Substitutions in a minibinder against a bacterial Hint domain

A tryptophan on a short helix is the most distinctive residue of the site considered here, on a Hedgehog/Intein (Hint) domain-containing protein from Alphaproteobacteria. The binder was a 67-residue design with two helices joined by an acidic loop. All structures and binding changes were predicted by a computational model, and none was measured.

Target sequence: MARAGGRSNACEAGLAPGTTVLTLDGAIPVEFLNPGDRVITRRGVRTLKTIMRHNLPEGTPRVVVSADALGGKPATDIILMPGQRVLVRDWRAQALWGKDIAAPQAARLVDGEFIRTETKGRQIMLSLYFGAPEILYADGLELASADKPKVAAKA

Starting binder sequence: QKKLEALKRFVRQIIAMLKLFLKARREALNNGGGDDDDDEDGVDFEKFSANLEETFKEMIEEFLKSL

Modelled complex:
Amino acid sequence: MARAGGRSNACEAGLAPGTTVLTLDGAIPVEFLNPGDRVITRRGVRTLKTIMRHNLPEGTPRVVVSADALGGKPATDIILMPGQRVLVRDWRAQALWGKDIAAPQAARLVDGEFIRTETKGRQIMLSLYFGAPEILYADGLELASADKPKVAAKA
Amino acid sequence: QKKLEALKRFVRQIIAMLKLFLKARREALNNGGGDDDDDEDGVDFEKFSANLEETFKEMIEEFLKSL
């Protein structure tokens, strides 16, 4: 199968309101972040450039990762898009990919026990873009940020 | 008690791993499509299958250390 090089999902990286993001000012719920905020990433402190809001209609699949499901993380249940890349460092990394650290899409982690697909209800997701892909910290998980800004969802 | 809850959670982790194994097996049998990608997305079912016993042993060892 030829690699398309792009993503088919309109929102591949995003966080639900209430999810906290680690910043220089502490852990701040994503809905209170603004462009210009100083966010802590694996590459250091990076300035948030764009926040994109996506309204997911009823029936849109997302992945719920239970608290502690990924080697002591996240601190509380977290909602991720199926295409959201998540750094994994527990037994899954070696078992599934033969690596010490893997960055699979959340959909690959769905196990029907701790990590499940949910389709019920509408869902707001907020995508963060820093001018380049970054790894940010959300409720203890290491998550890939948006690759490029996408057109903000209409209200 | 904390030790009983830890054991229950460990059993669920074993079940989760087995469900992931069966999912990977179904995907490999259907068309191999999930394992032909060069990036980091595809689950390597053949490697997962070949290392299944070692994965169990490592999970058990980590659990026993946590007691």

In the starting model, Met17 and Met59 of the binder lay against that tryptophan, the target's Trp91. The binder's first helix also ran past target residues Asp68, Asp111, Glu113 and Phe114, while its loop and second helix covered Ala95, Leu96 and Trp97. Each mutant was built on the running best, initially the starting design, and compared with it.

Mutant 1. Together, M17L, M59F and I60V were predicted to destabilize the complex. In the binder's first helix, Leu17 kept the methionine's contact with target Trp91 and also reached Arg92 and Leu96. In the second helix, Phe59 lost hold of Trp91, while position 60 stayed off the interface. The binder's Arg12, Ile15 and Ala16 also lost contacts with target Glu113. These losses may have outweighed the gains, but no single substitution could be blamed, and the set was dropped.

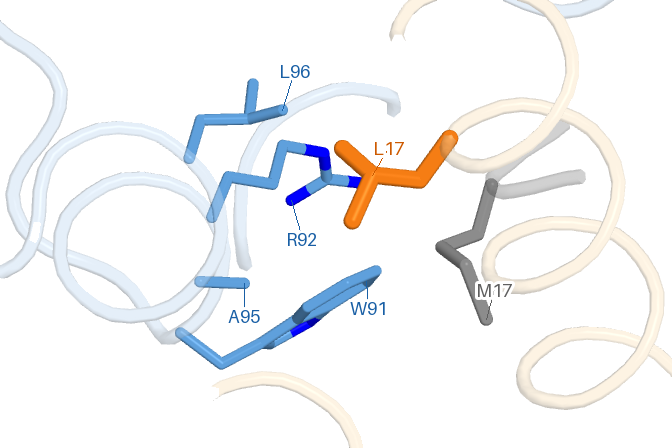
The M17L substitution with target Trp91, Arg92, Ala95 and Leu96, showing the old side chain in gray, the new one in orange and target residues in blue. Dashes in these pictures mark polar contacts in a single prediction; the text counts only contacts that most of the models share.

Mutant 2. The predicted effect of V43G on binding was negative. Val43, in the binder's loop, had rested against target Leu96 and Trp97, and glycine had no side chain to take its place. The neighboring binder residues let go as well, Asp41 losing its salt bridge to target Arg85 and Gly42 its backbone hydrogen bond to Trp97. The valine probably anchored a flexible loop to this hydrophobic patch, and it was retained.

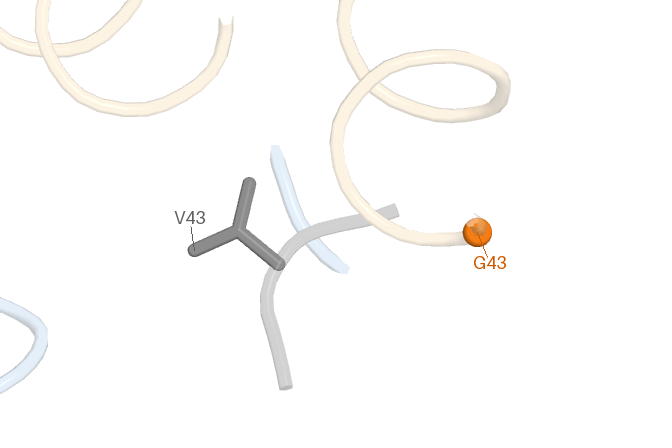
The V43G substitution, with the old binder laid onto the new pose.

Mutant 3. What the combination of R9Q, E40Q and V43T did to modelled binding was reduce it. Arg9, in the binder's first helix, had formed a salt bridge with target Asp68 and a hydrogen bond to its backbone, whereas the neutral glutamine only grazed Phe114. Position 40 in the loop engaged the target in neither form. Threonine resembles valine in shape but is more polar, and Thr43 left Leu96 and Trp97, with the same loop bonds breaking as in mutant 2. Either loss could have mattered, and the starting design remained the running best.

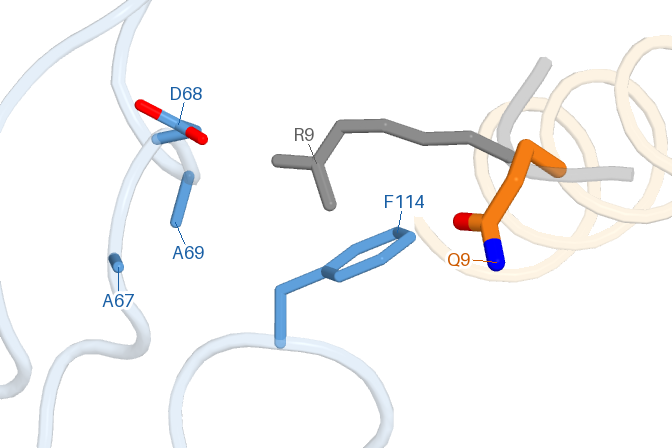
The R9Q substitution with target Ala67, Asp68, Ala69 and Phe114.

Mutant 4. When it came to R9A, Q13M and E40R, predicted binding got worse. Ala9 was too short and nonpolar to preserve the arginine's bonds to target Asp68. One turn along the helix, the change from Gln13 to methionine moved that side chain's contact from target Phe114 to Trp91, and binder Met59 lost its own contact with the tryptophan. Arg40 stayed clear of the target. Loss of the Asp68 pairing, shared with mutant 3, was a plausible contributor, and the mutant was set aside.

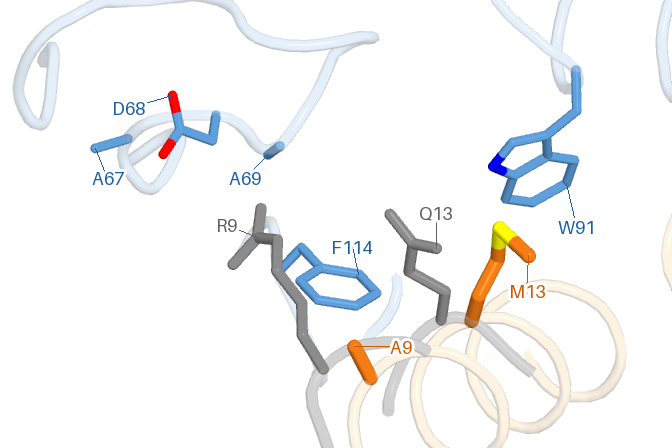
The R9A and Q13M substitutions with target Ala67, Asp68, Ala69, Trp91 and Phe114.

Mutant 5. With E27K in place, predicted binding stayed about level. Glu27, in the binder's first helix, had only brushed target Arg108, and lysine put a like charge near that arginine. Repulsion might have been expected, but long, flexible side chains at the rim of an interface can often accommodate it. The substitution was not adopted.

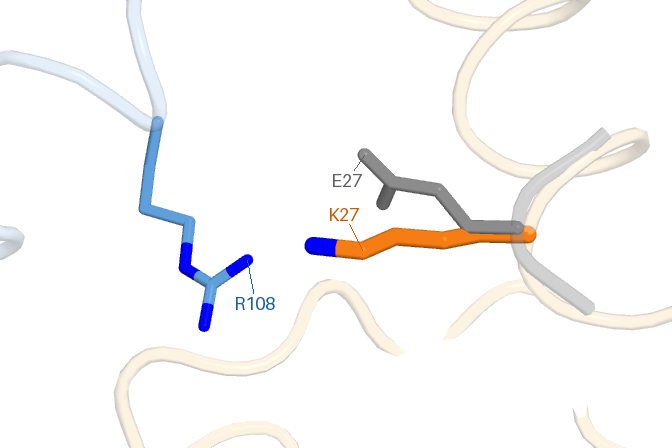
The E27K substitution with target Arg108.

Mutant 6. The set M17L, K19L and M59F stabilized the modelled complex. Binder Leu17 and Phe59 both lay against target Trp91, as the methionines had. In the first helix, Leu19 gave up the lysine's salt bridge to Glu113 but stayed against Asp111. Asn51, in the binder's second helix, gained hydrogen bonds to the backbone of target Gln94 and Ala95. This set differed from mutant 1 only in carrying K19L and lacking I60V, so one or both of those differences apparently let the helices seat better. All three substitutions were carried forward in the new running best.

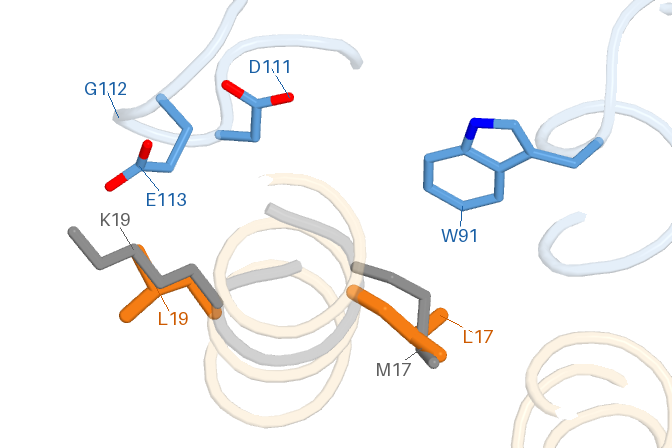
The K19L and M17L substitutions with target Trp91, Asp111, Gly112 and Glu113.

Mutant 7. The effect of F48N on computed binding was negative. Phe48, in the binder's second helix, had covered target Leu96, and the small, polar asparagine came away from the target. Binder Asn51 also lost its hydrogen bond to the Ala95 backbone. Although binder Leu20 now reached Leu96 and Leu109, this seemed a poor replacement for the aromatic ring, and Phe48 was kept.

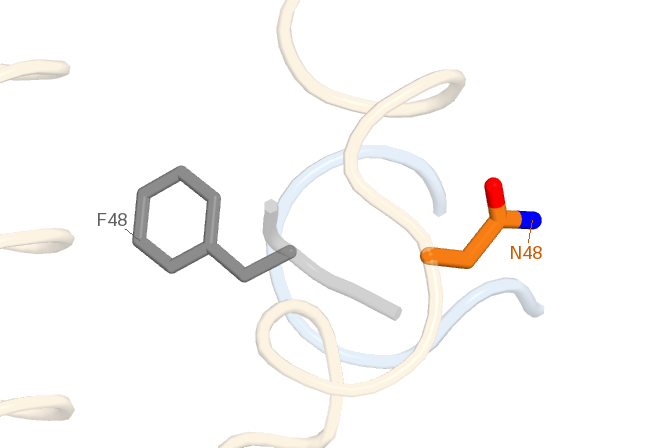
The F48N substitution, with the old binder laid onto the new pose.

Mutant 8. Relative to the running best, Q13F reduced predicted binding. The new ring lay against target Phe114, as the binder's glutamine had, so the extra bulk brought no new partner. A distant salt bridge, which the running best made between binder Glu27 and target Arg108, disappeared. The contacts did not clearly explain the result, since mutant 5 had tolerated replacing Glu27. The substitution was dropped.

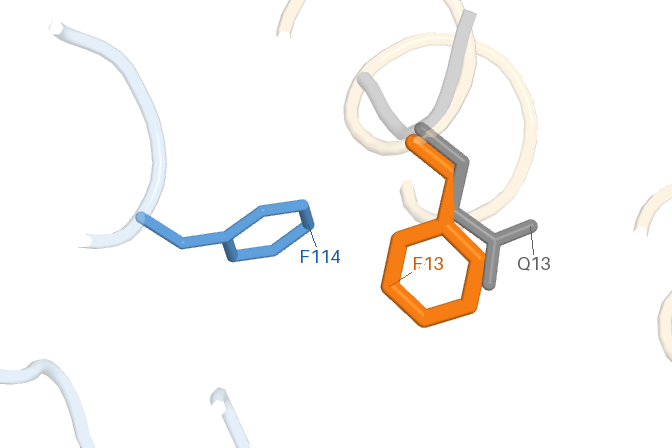
The Q13F substitution with target Phe114.

Mutant 9. As for R12L, E40M and V43W, modelled binding got much worse. Arg12, in the binder's first helix, had made a salt bridge with target Glu113 and a hydrogen bond to its backbone, but leucine kept only the contact with Phe114. Met40 lost the glutamate's faint contact with Arg108. Trp43 still met Leu96 and Trp97, though with far more bulk than valine. Removing a positive charge beside acidic target residues was a likely cost, and crowding in the loop a possible one. The running best was unchanged.

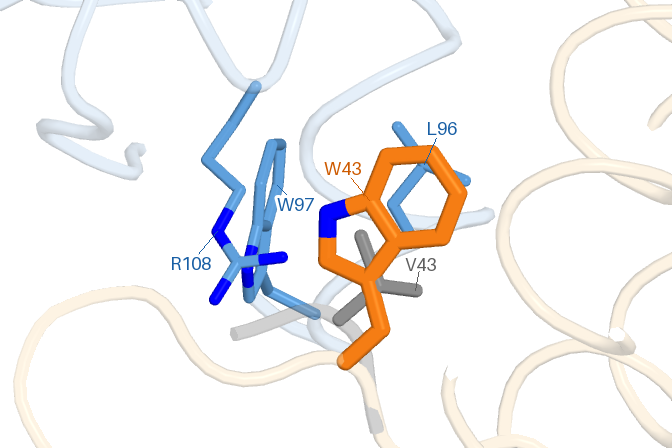
The V43W substitution with target Leu96, Trp97 and Arg108.

Mutant 10. With Q13N, G42A and K47M in place, predicted binding rose. The shorter Asn13 drew back from target Phe114, only skimming it and Trp91, while binder Arg9 came to rest on Phe114. In the loop, Ala42 lacked the glycine's backbone hydrogen bond to Trp97. In the second helix, however, Met47 settled against Trp97, which the lysine had hardly reached. A flexible nonpolar side chain suits an indole ring and may have supplied the gain, although it was not tested alone. This mutant became the running best.

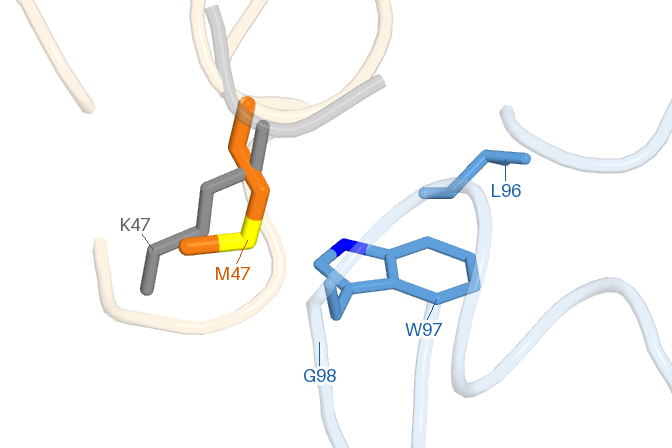
The K47M substitution with target Leu96, Trp97 and Gly98.

Mutant 11. The T55S substitution was predicted to destabilize the complex. Thr55, in the binder's second helix, had fitted against target Trp91 and Ala95, whereas serine retained only a glancing contact with Ala95. The binder's Phe48 and Asn51 also lost interactions with that alanine. The threonine's methyl group probably filled a small space and helped to position the helix, and Thr55 was retained.

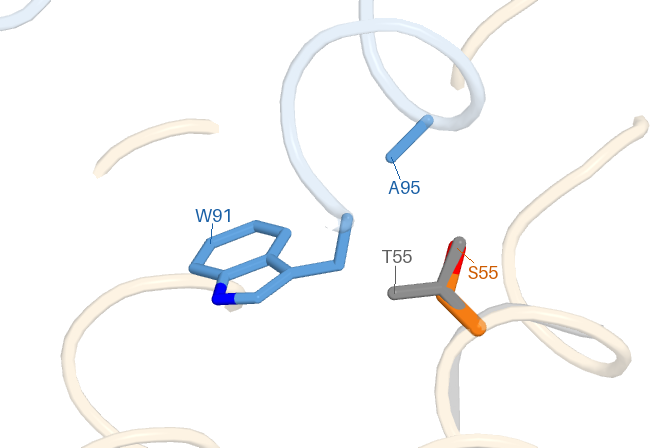
The T55S substitution with target Trp91 and Ala95.

Mutant 12. The computed effect of R12L, F48R and E58R on binding was strongly negative. Leu12 again kept target Phe114 but lost the arginine's bonds to Glu113. Arg48 abandoned Ala95 and Leu96, a nonpolar surface ill suited to a charge. Position 58, in the binder's second helix, remained marginal, near Trp91. Both helices thus lost an attachment, which could account for the size of the drop, and none of the substitutions was kept.

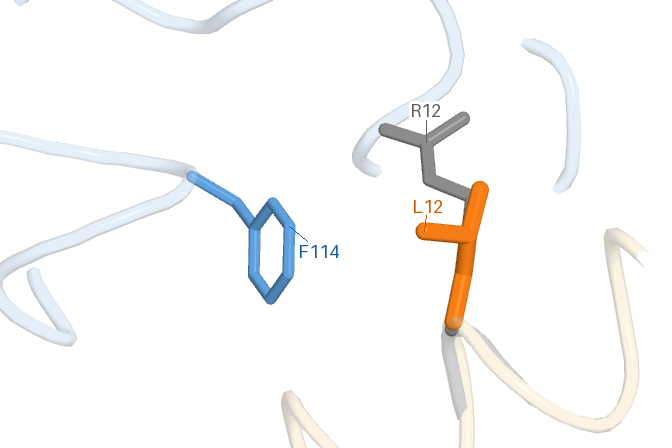
The R12L substitution with target Phe114, with the old binder laid onto the new pose.

Mutant 13. What R9K, R12M and F59W did to predicted binding was reduce it sharply. Lys9 preserved the positive charge but not the bonds to target Asp68, perhaps because lysine is shorter than arginine and lacks its broad hydrogen-bonding head. Met12 touched Phe114 but no longer Glu113. Trp59 lay against target Trp91, as the phenylalanine had. The release of both acidic residues by the binder's first helix was the likeliest cause, and the mutant was discarded.

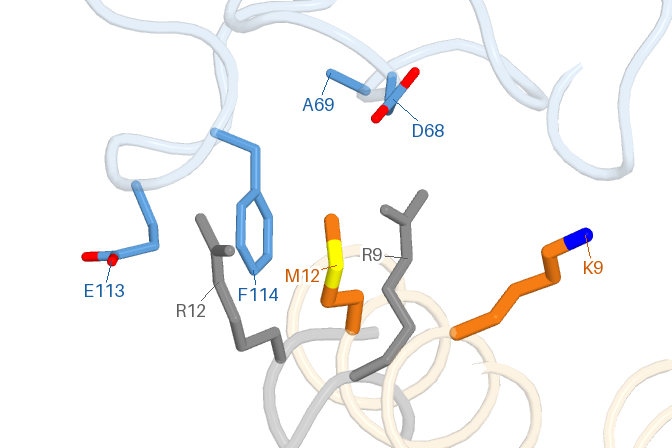
The R12M and R9K substitutions with target Asp68, Ala69, Glu113 and Phe114.

Mutant 14. When it came to I15T, modelled binding got better. Ile15, in the binder's first helix, had leaned against target Glu113, and the smaller threonine lay against Phe114 instead. Binder Asn13 gained a hydrogen bond to Trp91, and Ala16 also reached that ring. In exchange, the binder's Arg9 and Arg12 lost their hydrogen bonds to the target backbone. The smaller residue may have let the helix settle closer to the tryptophan. This mutant became the running best.

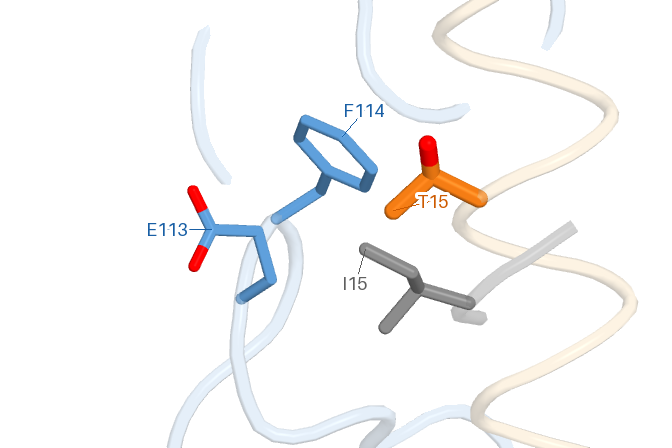
The I15T substitution with target Glu113 and Phe114.

Mutant 15. With R12M, D41Y and F48D in place, predicted binding fell steeply. Met12 kept the arginine's contacts with target Asp68 and Phe114 and added Ala69, but carried no charge. Asp41, in the binder's loop, had formed salt bridges with target Arg85 and Arg108 and hydrogen bonds with Trp97 and Gln105, all of which were lost with tyrosine. Asp48 came away from Ala95 and Leu96. The loop network and the aromatic contact were both plausible costs, and the set was dropped.

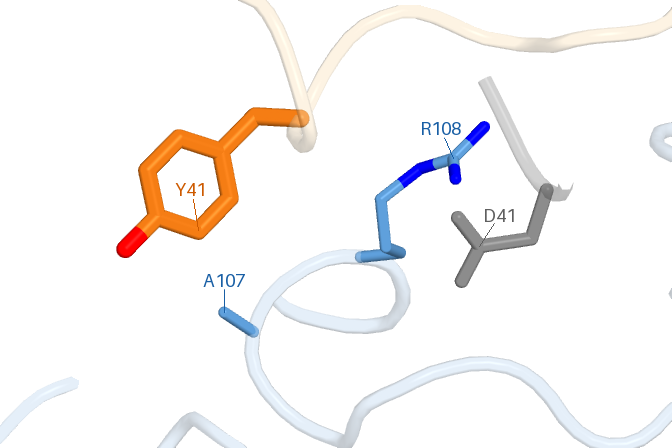
The D41Y substitution with target Ala107 and Arg108, with the old binder laid onto the new pose.

Mutant 16. The D37Q substitution left the predicted stability of the complex essentially unchanged. Neither side chain at this position in the binder's loop made lasting contact with the target, which was probably why the charge mattered little. The running best kept Asp37.

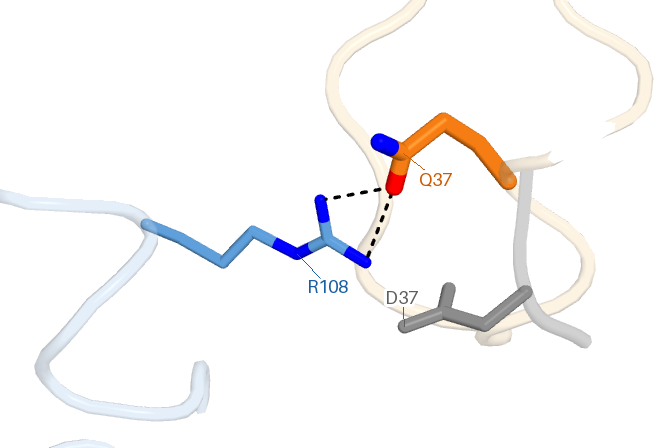
The D37Q substitution with target Arg108.

Mutant 17. The effect of M47E, F48M and F59Q on modelled binding was strongly negative. Glu47 only skirted target Trp97, where methionine had made firm contact. Met48 held Leu96 but not Ala95, and Gln59 presented a polar amide to Trp91 in place of an aromatic ring. The binder's second helix had become less hydrophobic along its contact face, which probably explained the decline. Binder Arg12 regained its bonds to Glu113, but this did not compensate, and the mutant was not kept.

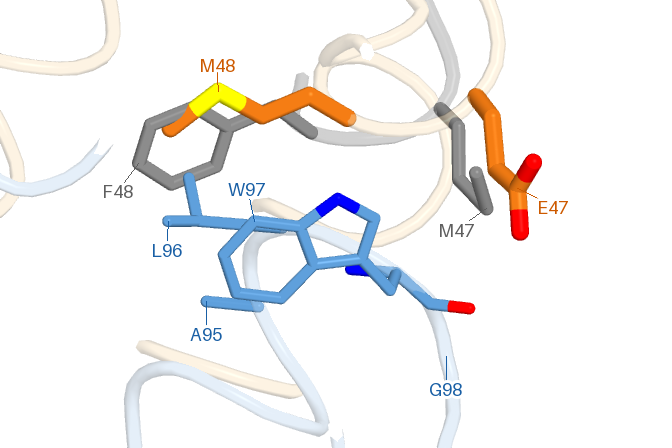
The M47E and F48M substitutions with target Ala95, Leu96, Trp97 and Gly98.

The best design overall was mutant 14, which carried Q13N, I15T, M17L, K19L, G42A, K47M and M59F. It was predicted to bind far better than the starting design, and its interface was modelled with confidence.

Final binder sequence: QKKLEALKRFVRNITALLLLFLKARREALNNGGGDDDDDEDAVDFEMFSANLEETFKEFIEEFLKSL

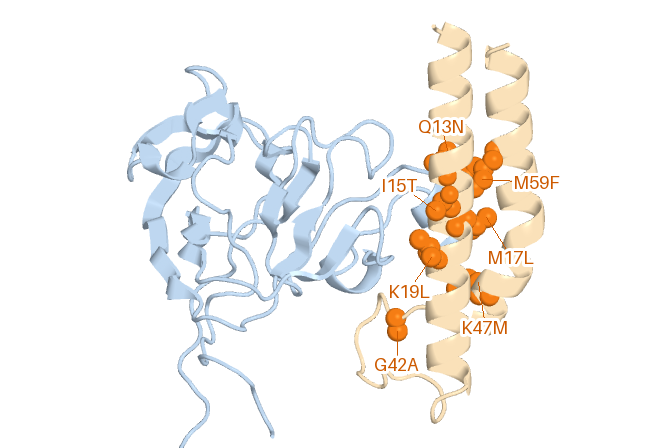
The final complex, with the target in pale blue, the binder in pale orange and side chains that differ from the start as orange spheres.

The predictions favored a binder that covered the target's helical patch, from Trp91 to Trp97, with well-fitted, mostly nonpolar side chains. The binder's Ala16, Leu17, Leu20, Thr55 and Phe59 surrounded Trp91, and Asn13 hydrogen-bonded to it. Phe48 covered Ala95 and Leu96, Val43 and Met47 met Trp97, and Asn51 bonded to the helix backbone. Single substitutions gave the clearest support for valine at 43, phenylalanine at 48, threonine at 55 and, beside target Phe114, threonine rather than isoleucine at 15.

Around this patch, the predictions favored acidic binder residues at 39 and 41 facing target Arg85, Lys23 reaching the backbone of Ala107 and Val110, and arginine at 12 near the acidic edge. Every mutant lacking Arg12 fared far worse, although each had other substitutions and the final design lacked its salt bridge. The changes to avoid were polar or charged residues at 48, loss of the side chain at 43 or the methyl group at 55, an aromatic ring at 13 and, less certainly, replacement of Arg9. Charge at binder positions 27 and 37 made little predicted difference.